An arginine projects from a helix of the BRCT domain of Rhodococcus jostii DNA ligase, beside a glycine- and serine-containing loop. With nearby lysines, it gives a basic character to the site addressed here by a 64-residue minibinder.

Target sequence: SIPRNLEGLSIVVTGSLETFSRDQAKEAILIRGGKAAGSVSKKTAFVVVGESPGSKHDKAVELGVPVLDEDGFRRLLEGGPDAVAESGV

Starting binder sequence: QNYELDVEIWPDRRAGIANVYLDIFNEEGDVVKYLHRIMPLVDGKPDKEAAKAAIMADFERWAQ

That arginine, Arg22, initially forms salt bridges with binder Glu8 and Asp23 and lies against binder Trp10 and Tyr21. All structures and effects on binding are computational predictions, with none measured experimentally. Mutations are always in the binder, and each mutant is built on and compared with the baseline, the best design so far.

## Mutant 1

Gly29→Phe with Tyr34→Glu is predicted to be beneficial. Loop residue 29 keeps its backbone hydrogen bond to target Ser39 and adds a ring against Ser55, Lys56 and Lys59. On strand 3, glutamate replaces a loosely engaged tyrosine and pairs with target Arg22 and Lys26, although binder Asp6 loses its salt bridge to Lys56. Either added packing or charge complementarity could explain the gain, and both mutations enter the baseline.

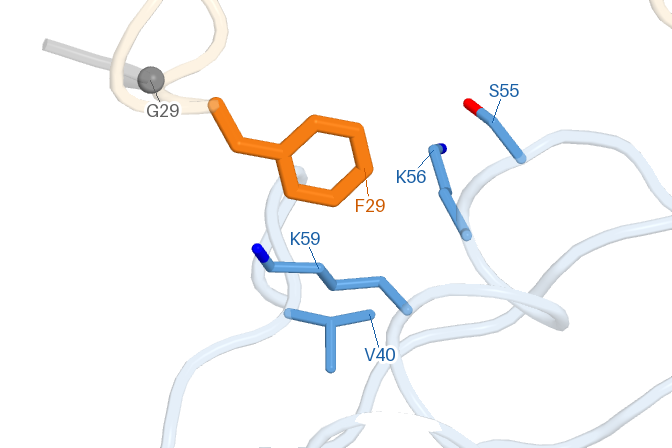
Gly29→Phe, with the old residue gray, the new orange, and target Val40, Ser55, Lys56 and Lys59 blue. Each close-up shows one of several predicted models, with close polar atoms joined by dashes; only those that persist from model to model count as bonds in the text.

## Mutant 2

Trp10→Thr is predicted to be strongly deleterious. The strand 1 tryptophan spreads across target Val13, Gly15, Ser16, Leu17, Ser21 and Arg22. Threonine is probably too small to cover this surface, and the mutant cannot be placed reliably.

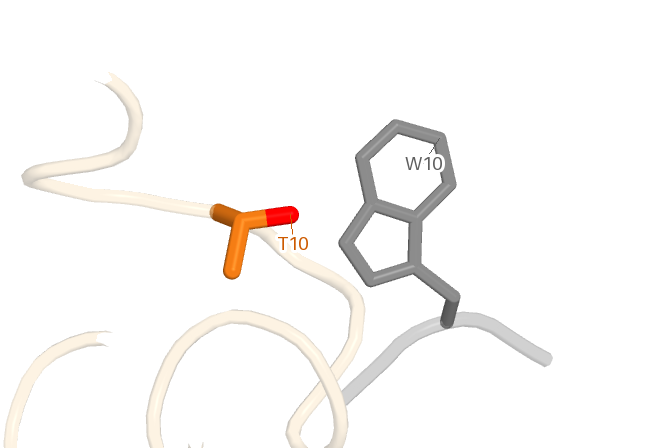
Trp10→Thr, with the old binder superimposed on the new pose and no target residue near enough to draw.

## Mutant 3

Trp10→Met is also predicted to be very harmful, leaving the binding mode uncertain. Methionine is hydrophobic but lacks the broad, rigid indole, suggesting that the target surface around Gly15 calls for shape as well as nonpolar character. Trp10 stays.

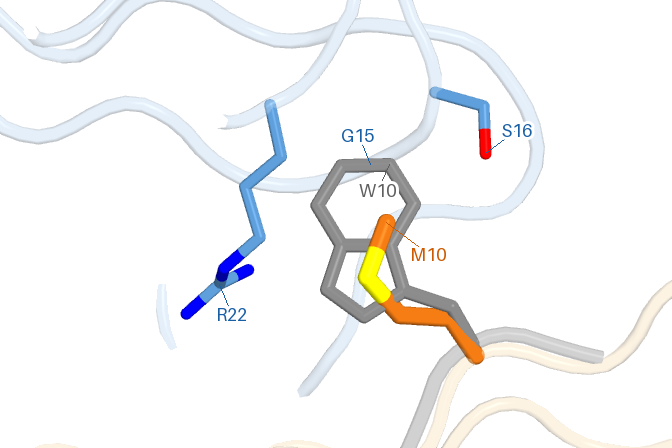
Trp10→Met near target Gly15, Ser16 and Arg22, with the old binder overlaid on the new pose.

## Mutant 4

For Glu8→Ile, the predicted effect is severely deleterious. From strand 1, the baseline glutamate hydrogen-bonds to target Thr14 and the Gly15 backbone while pairing with Arg22. An isoleucine side chain can do none of this, which may explain why no dependable complex emerges.

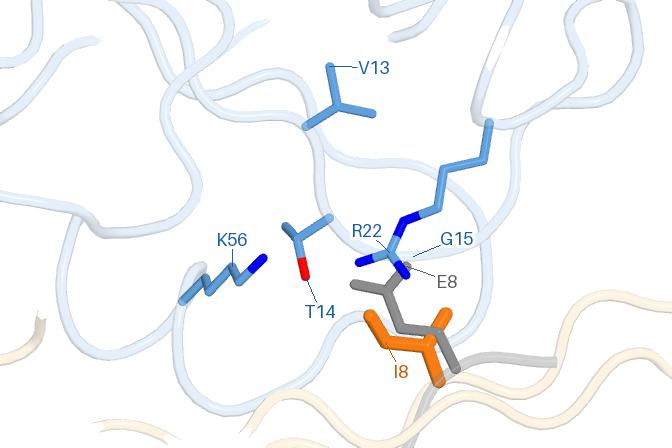
Glu8→Ile among target Val13, Thr14, Gly15, Arg22 and Lys56.

## Mutant 5

Phe25→Met is predicted to be harmful. On strand 2, phenylalanine rests against target Lys56, whereas methionine meets Ser39 instead. A new hydrogen bond from binder Lys48 to target Ser52 apparently fails to compensate for losing the ring beside the lysine.

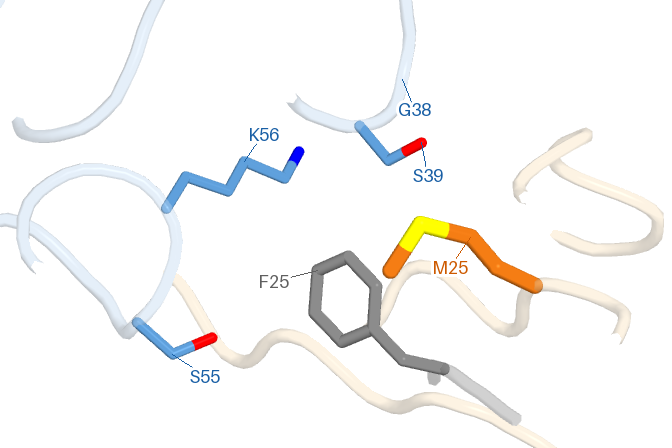
Phe25→Met with target Gly38, Ser39, Ser55 and Lys56.

## Mutant 6

Together, Phe25→Asn and Phe29→Trp are predicted to be deleterious. Both original rings contact target Lys56, and making one residue small and polar while enlarging the other may spoil that fit. The new geometry is uncertain, and the effects cannot be separated.

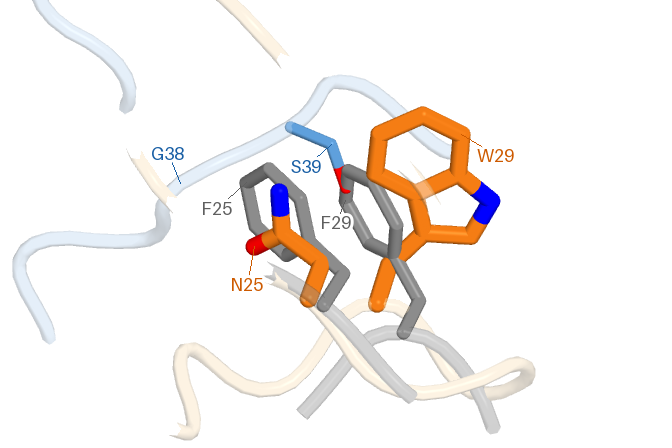
Phe25→Asn and Phe29→Trp near target Gly38 and Ser39, with the old binder overlaid on the new pose.

## Mutant 7

Glu8→Asp with Val31→Glu is predicted to be highly harmful, and yields no trustworthy placement. Aspartate keeps the charge but may fall short of target Thr14 and Arg22. The loop meanwhile loses a compact valine that sits against target Gly38 and Ser39, so either mutation could be responsible.

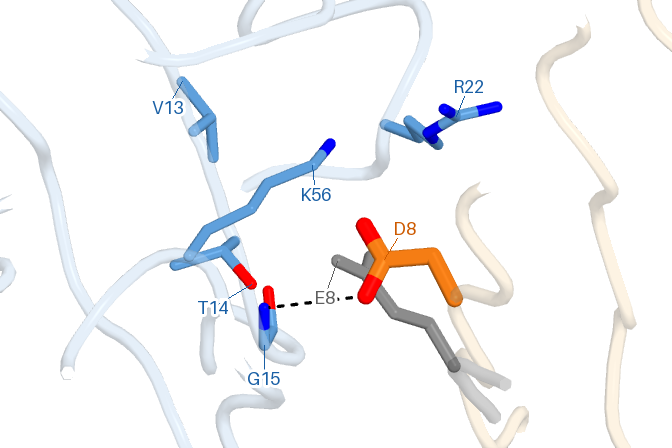
Glu8→Asp with target Val13, Thr14, Gly15, Arg22 and Lys56.

## Mutant 8

Asp30→Leu is predicted to be helpful and joins the baseline. This loop position only grazes target Ser39 with either side chain, so the contacts do not explain the improvement.

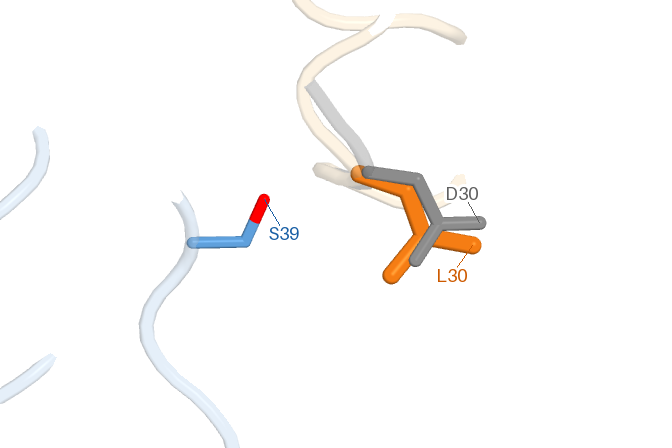
Asp30→Leu beside target Ser39.

## Mutant 9

Combining Trp10→Gln with Phe29→Thr is predicted to be strongly deleterious. Smaller polar residues replace the rings that cover the target's Gly15 loop and Lys56 helix, and the pose becomes unreliable. Earlier substitutions suggest that losing Trp10 could suffice, though its share is not isolated here.

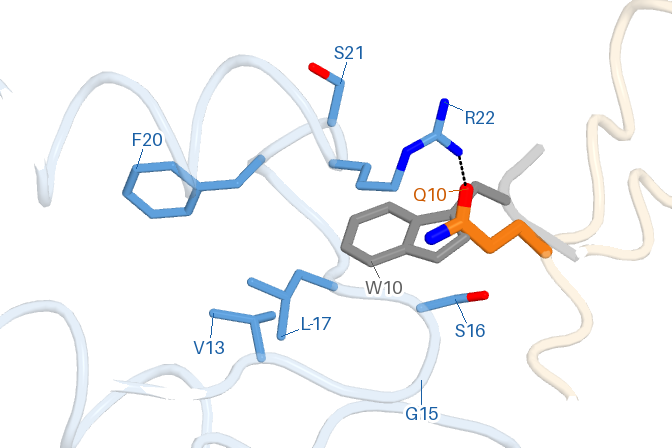
Trp10→Gln with target Val13, Gly15, Ser16, Leu17, Phe20, Ser21 and Arg22.

## Mutant 10

Glu4→Thr and Tyr21→Trp are jointly predicted to be beneficial. Residue 4, on strand 1, gives up a hydrogen bond to target Ser55. On strand 2, the larger ring retains contact with target Arg22 and reaches target Asp23, while binder Trp10 now also meets Phe20. Broader aromatic coverage is a plausible cause, but neither mutation is tested alone. Both are carried forward.

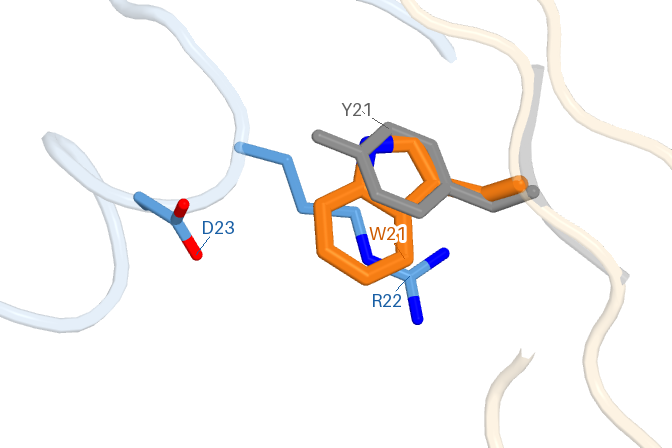
Tyr21→Trp beside target Arg22 and Asp23.

## Mutant 11

Val31→Lys is predicted to be very harmful. Contacts with target Gly38 and Ser39 persist, but the new positive charge lies near Arg22 and Lys26, which probably repel it. Binder Glu8 also loses its hold on target Thr14, and binder Trp21 parts from target Asp23.

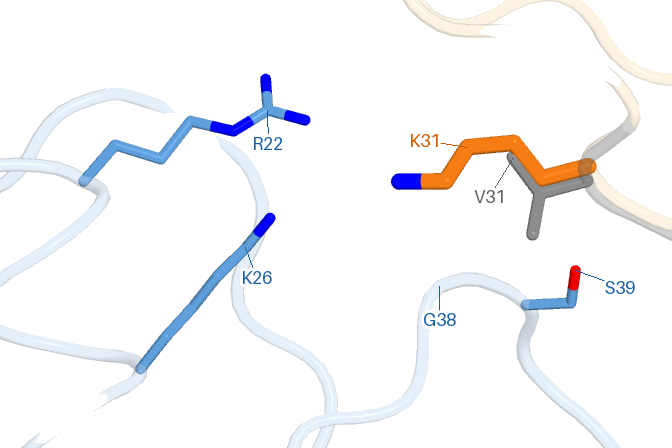
Val31→Lys with target Arg22, Lys26, Gly38 and Ser39.

## Mutant 12

The prediction for Glu8→Asn is severely deleterious, with no well-defined complex. Asparagine can form hydrogen bonds but is shorter and uncharged. As with the other replacements here, the likely problem is that linking target Thr14, Gly15 and Arg22 takes both reach and negative charge.

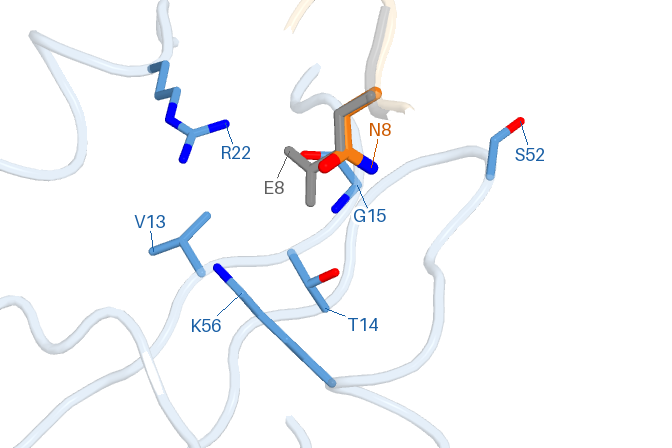
Glu8→Asn with target Val13, Thr14, Gly15, Arg22, Ser52 and Lys56.

## Mutant 13

Trp10→Phe with Phe29→Asp is predicted to be highly harmful. A phenyl ring offers the target's Gly15 loop less surface than an indole, and aspartate removes the ring beside Lys56 and Lys59. With both changed and the placement doubtful, whether Phe10 alone would be tolerated is unresolved.

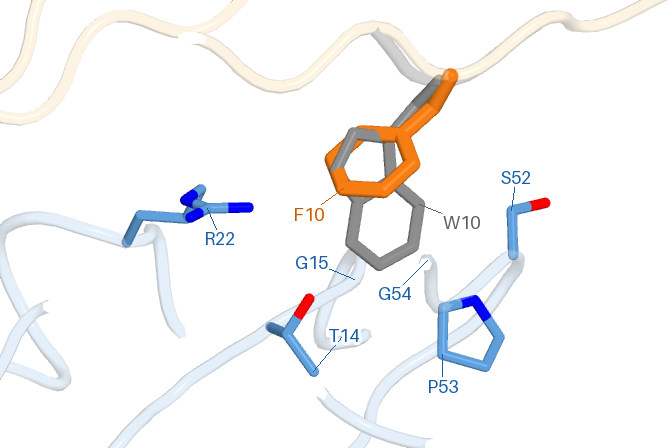
Trp10→Phe near target Thr14, Gly15, Arg22, Ser52, Pro53 and Gly54, with the old binder superimposed on the new pose.

## Mutant 14

Pairing Glu8→Asp with Trp10→Asp is predicted to be strongly deleterious. The binder finds no reliable position, plausibly because it sacrifices both the reach to target Thr14 and the adjacent aromatic packing. Extra negative charge seems no substitute for fit, even near Arg22.

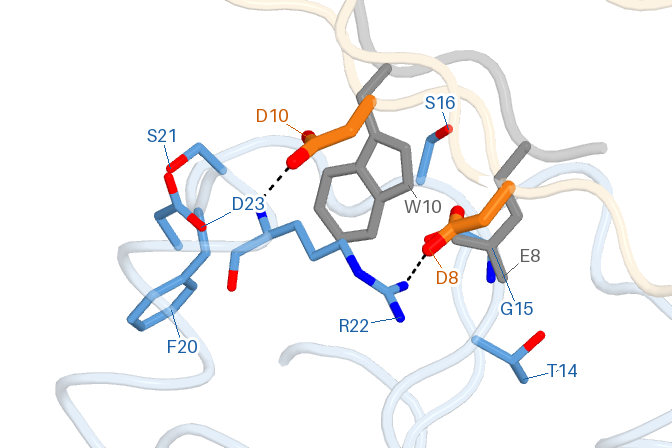
Glu8→Asp and Trp10→Asp with target Thr14, Gly15, Ser16, Phe20, Ser21, Arg22 and Asp23.

## Mutant 15

Trp21→Tyr and Phe29→Asp together are predicted to be very harmful. Tyrosine keeps contact with target Arg22 but not target Asp23, and binder Trp10 loses Phe20. Asp29 gains a salt bridge to target Lys59 and a backbone hydrogen bond to Ser39, yet these apparently cannot offset the aromatic packing lost across the two positions.

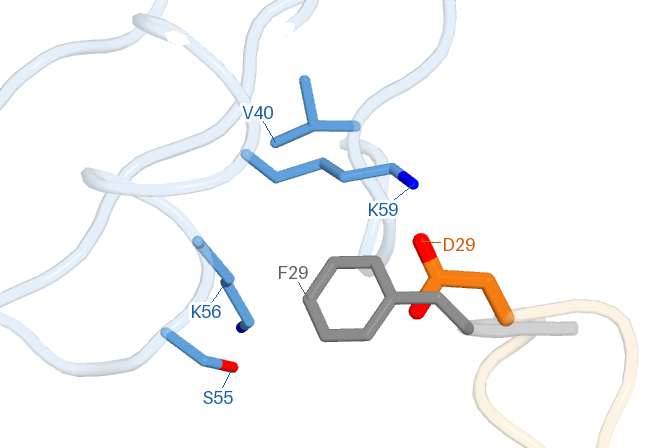
Phe29→Asp with target Val40, Ser55, Lys56 and Lys59.

## Mutant 16

For Phe25→His with Leu30→Asp, a large deleterious effect is predicted. Histidine still meets target Lys56, and residue 30 remains peripheral. Elsewhere, despite some new contacts, binder Glu8 loses its salt bridge to target Arg22, and the tryptophans lose target Phe20 and Asp23. Reversing the favorable mutation at position 30 probably contributes, but the role of histidine is unclear.

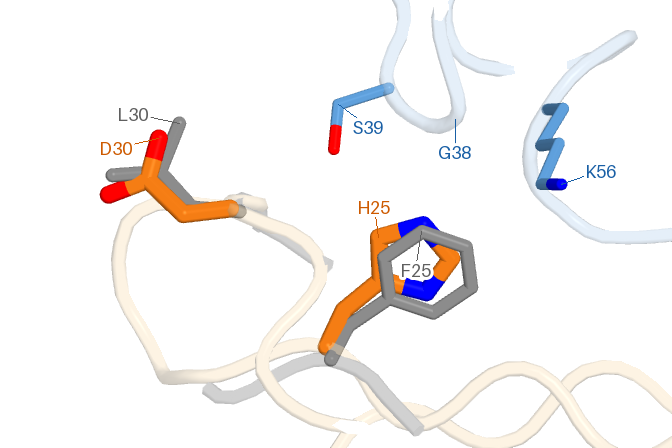
Phe25→His and Leu30→Asp with target Gly38, Ser39 and Lys56.

## Mutant 17

Asp6→Leu with Ile9→His, both on strand 1, is predicted to be harmful. Leucine lies against target Lys56, giving up aspartate's contact with Gly54 and hydrogen bonds to Ser55, while binder Trp10 loses Phe20. Residue 9 only skims target Ser16 in either form, so the lost polar contacts are the likelier, though unproven, cause.

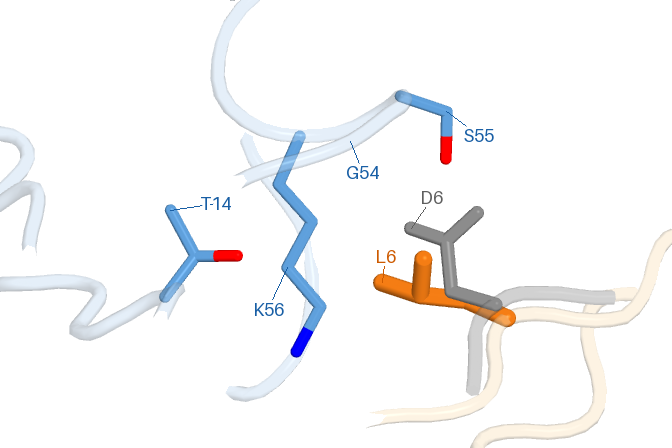
Asp6→Leu with target Thr14, Gly54, Ser55 and Lys56.

## The resulting interface

Mutant 10 is the best design overall and is predicted to bind far better than the start. It carries Glu4→Thr, Tyr21→Trp, Gly29→Phe, Asp30→Leu and Tyr34→Glu.

Final binder sequence: QNYTLDVEIWPDRRAGIANVWLDIFNEEFLVVKELHRIMPLVDGKPDKEAAKAAIMADFERWAQ

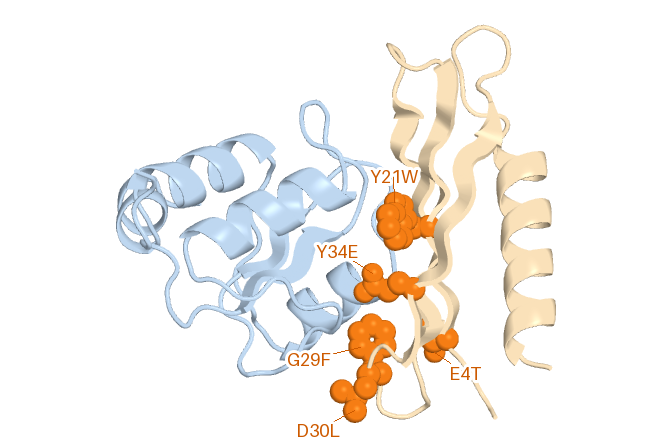
The final complex, with the target pale blue, the binder pale orange and side chains that differ from the start as orange spheres.

The predictions favor a binder that surrounds the target's basic side chains with well-placed acids and broad rings. The clearest preferences are glutamate at position 8, reaching target Thr14, Gly15 and Arg22, and tryptophan at position 10, covering the neighboring loop. Binder Trp21 extends the packing over Arg22, while Phe25 and Phe29 lie against target Lys56. Among the binder's other acids, Asp23 pairs with target Arg22 and Lys56, Glu34 pairs with Arg22 and Lys26, and Asp6 hydrogen-bonds to Ser55.

In the binder's loop, the predictions prefer a compact, uncharged valine at 31 and, for no evident structural reason, leucine over aspartate at 30. They disfavor shrinking the interface aromatics, shortening or neutralizing Glu8, and bringing positive charge near target Arg22 and Lys26.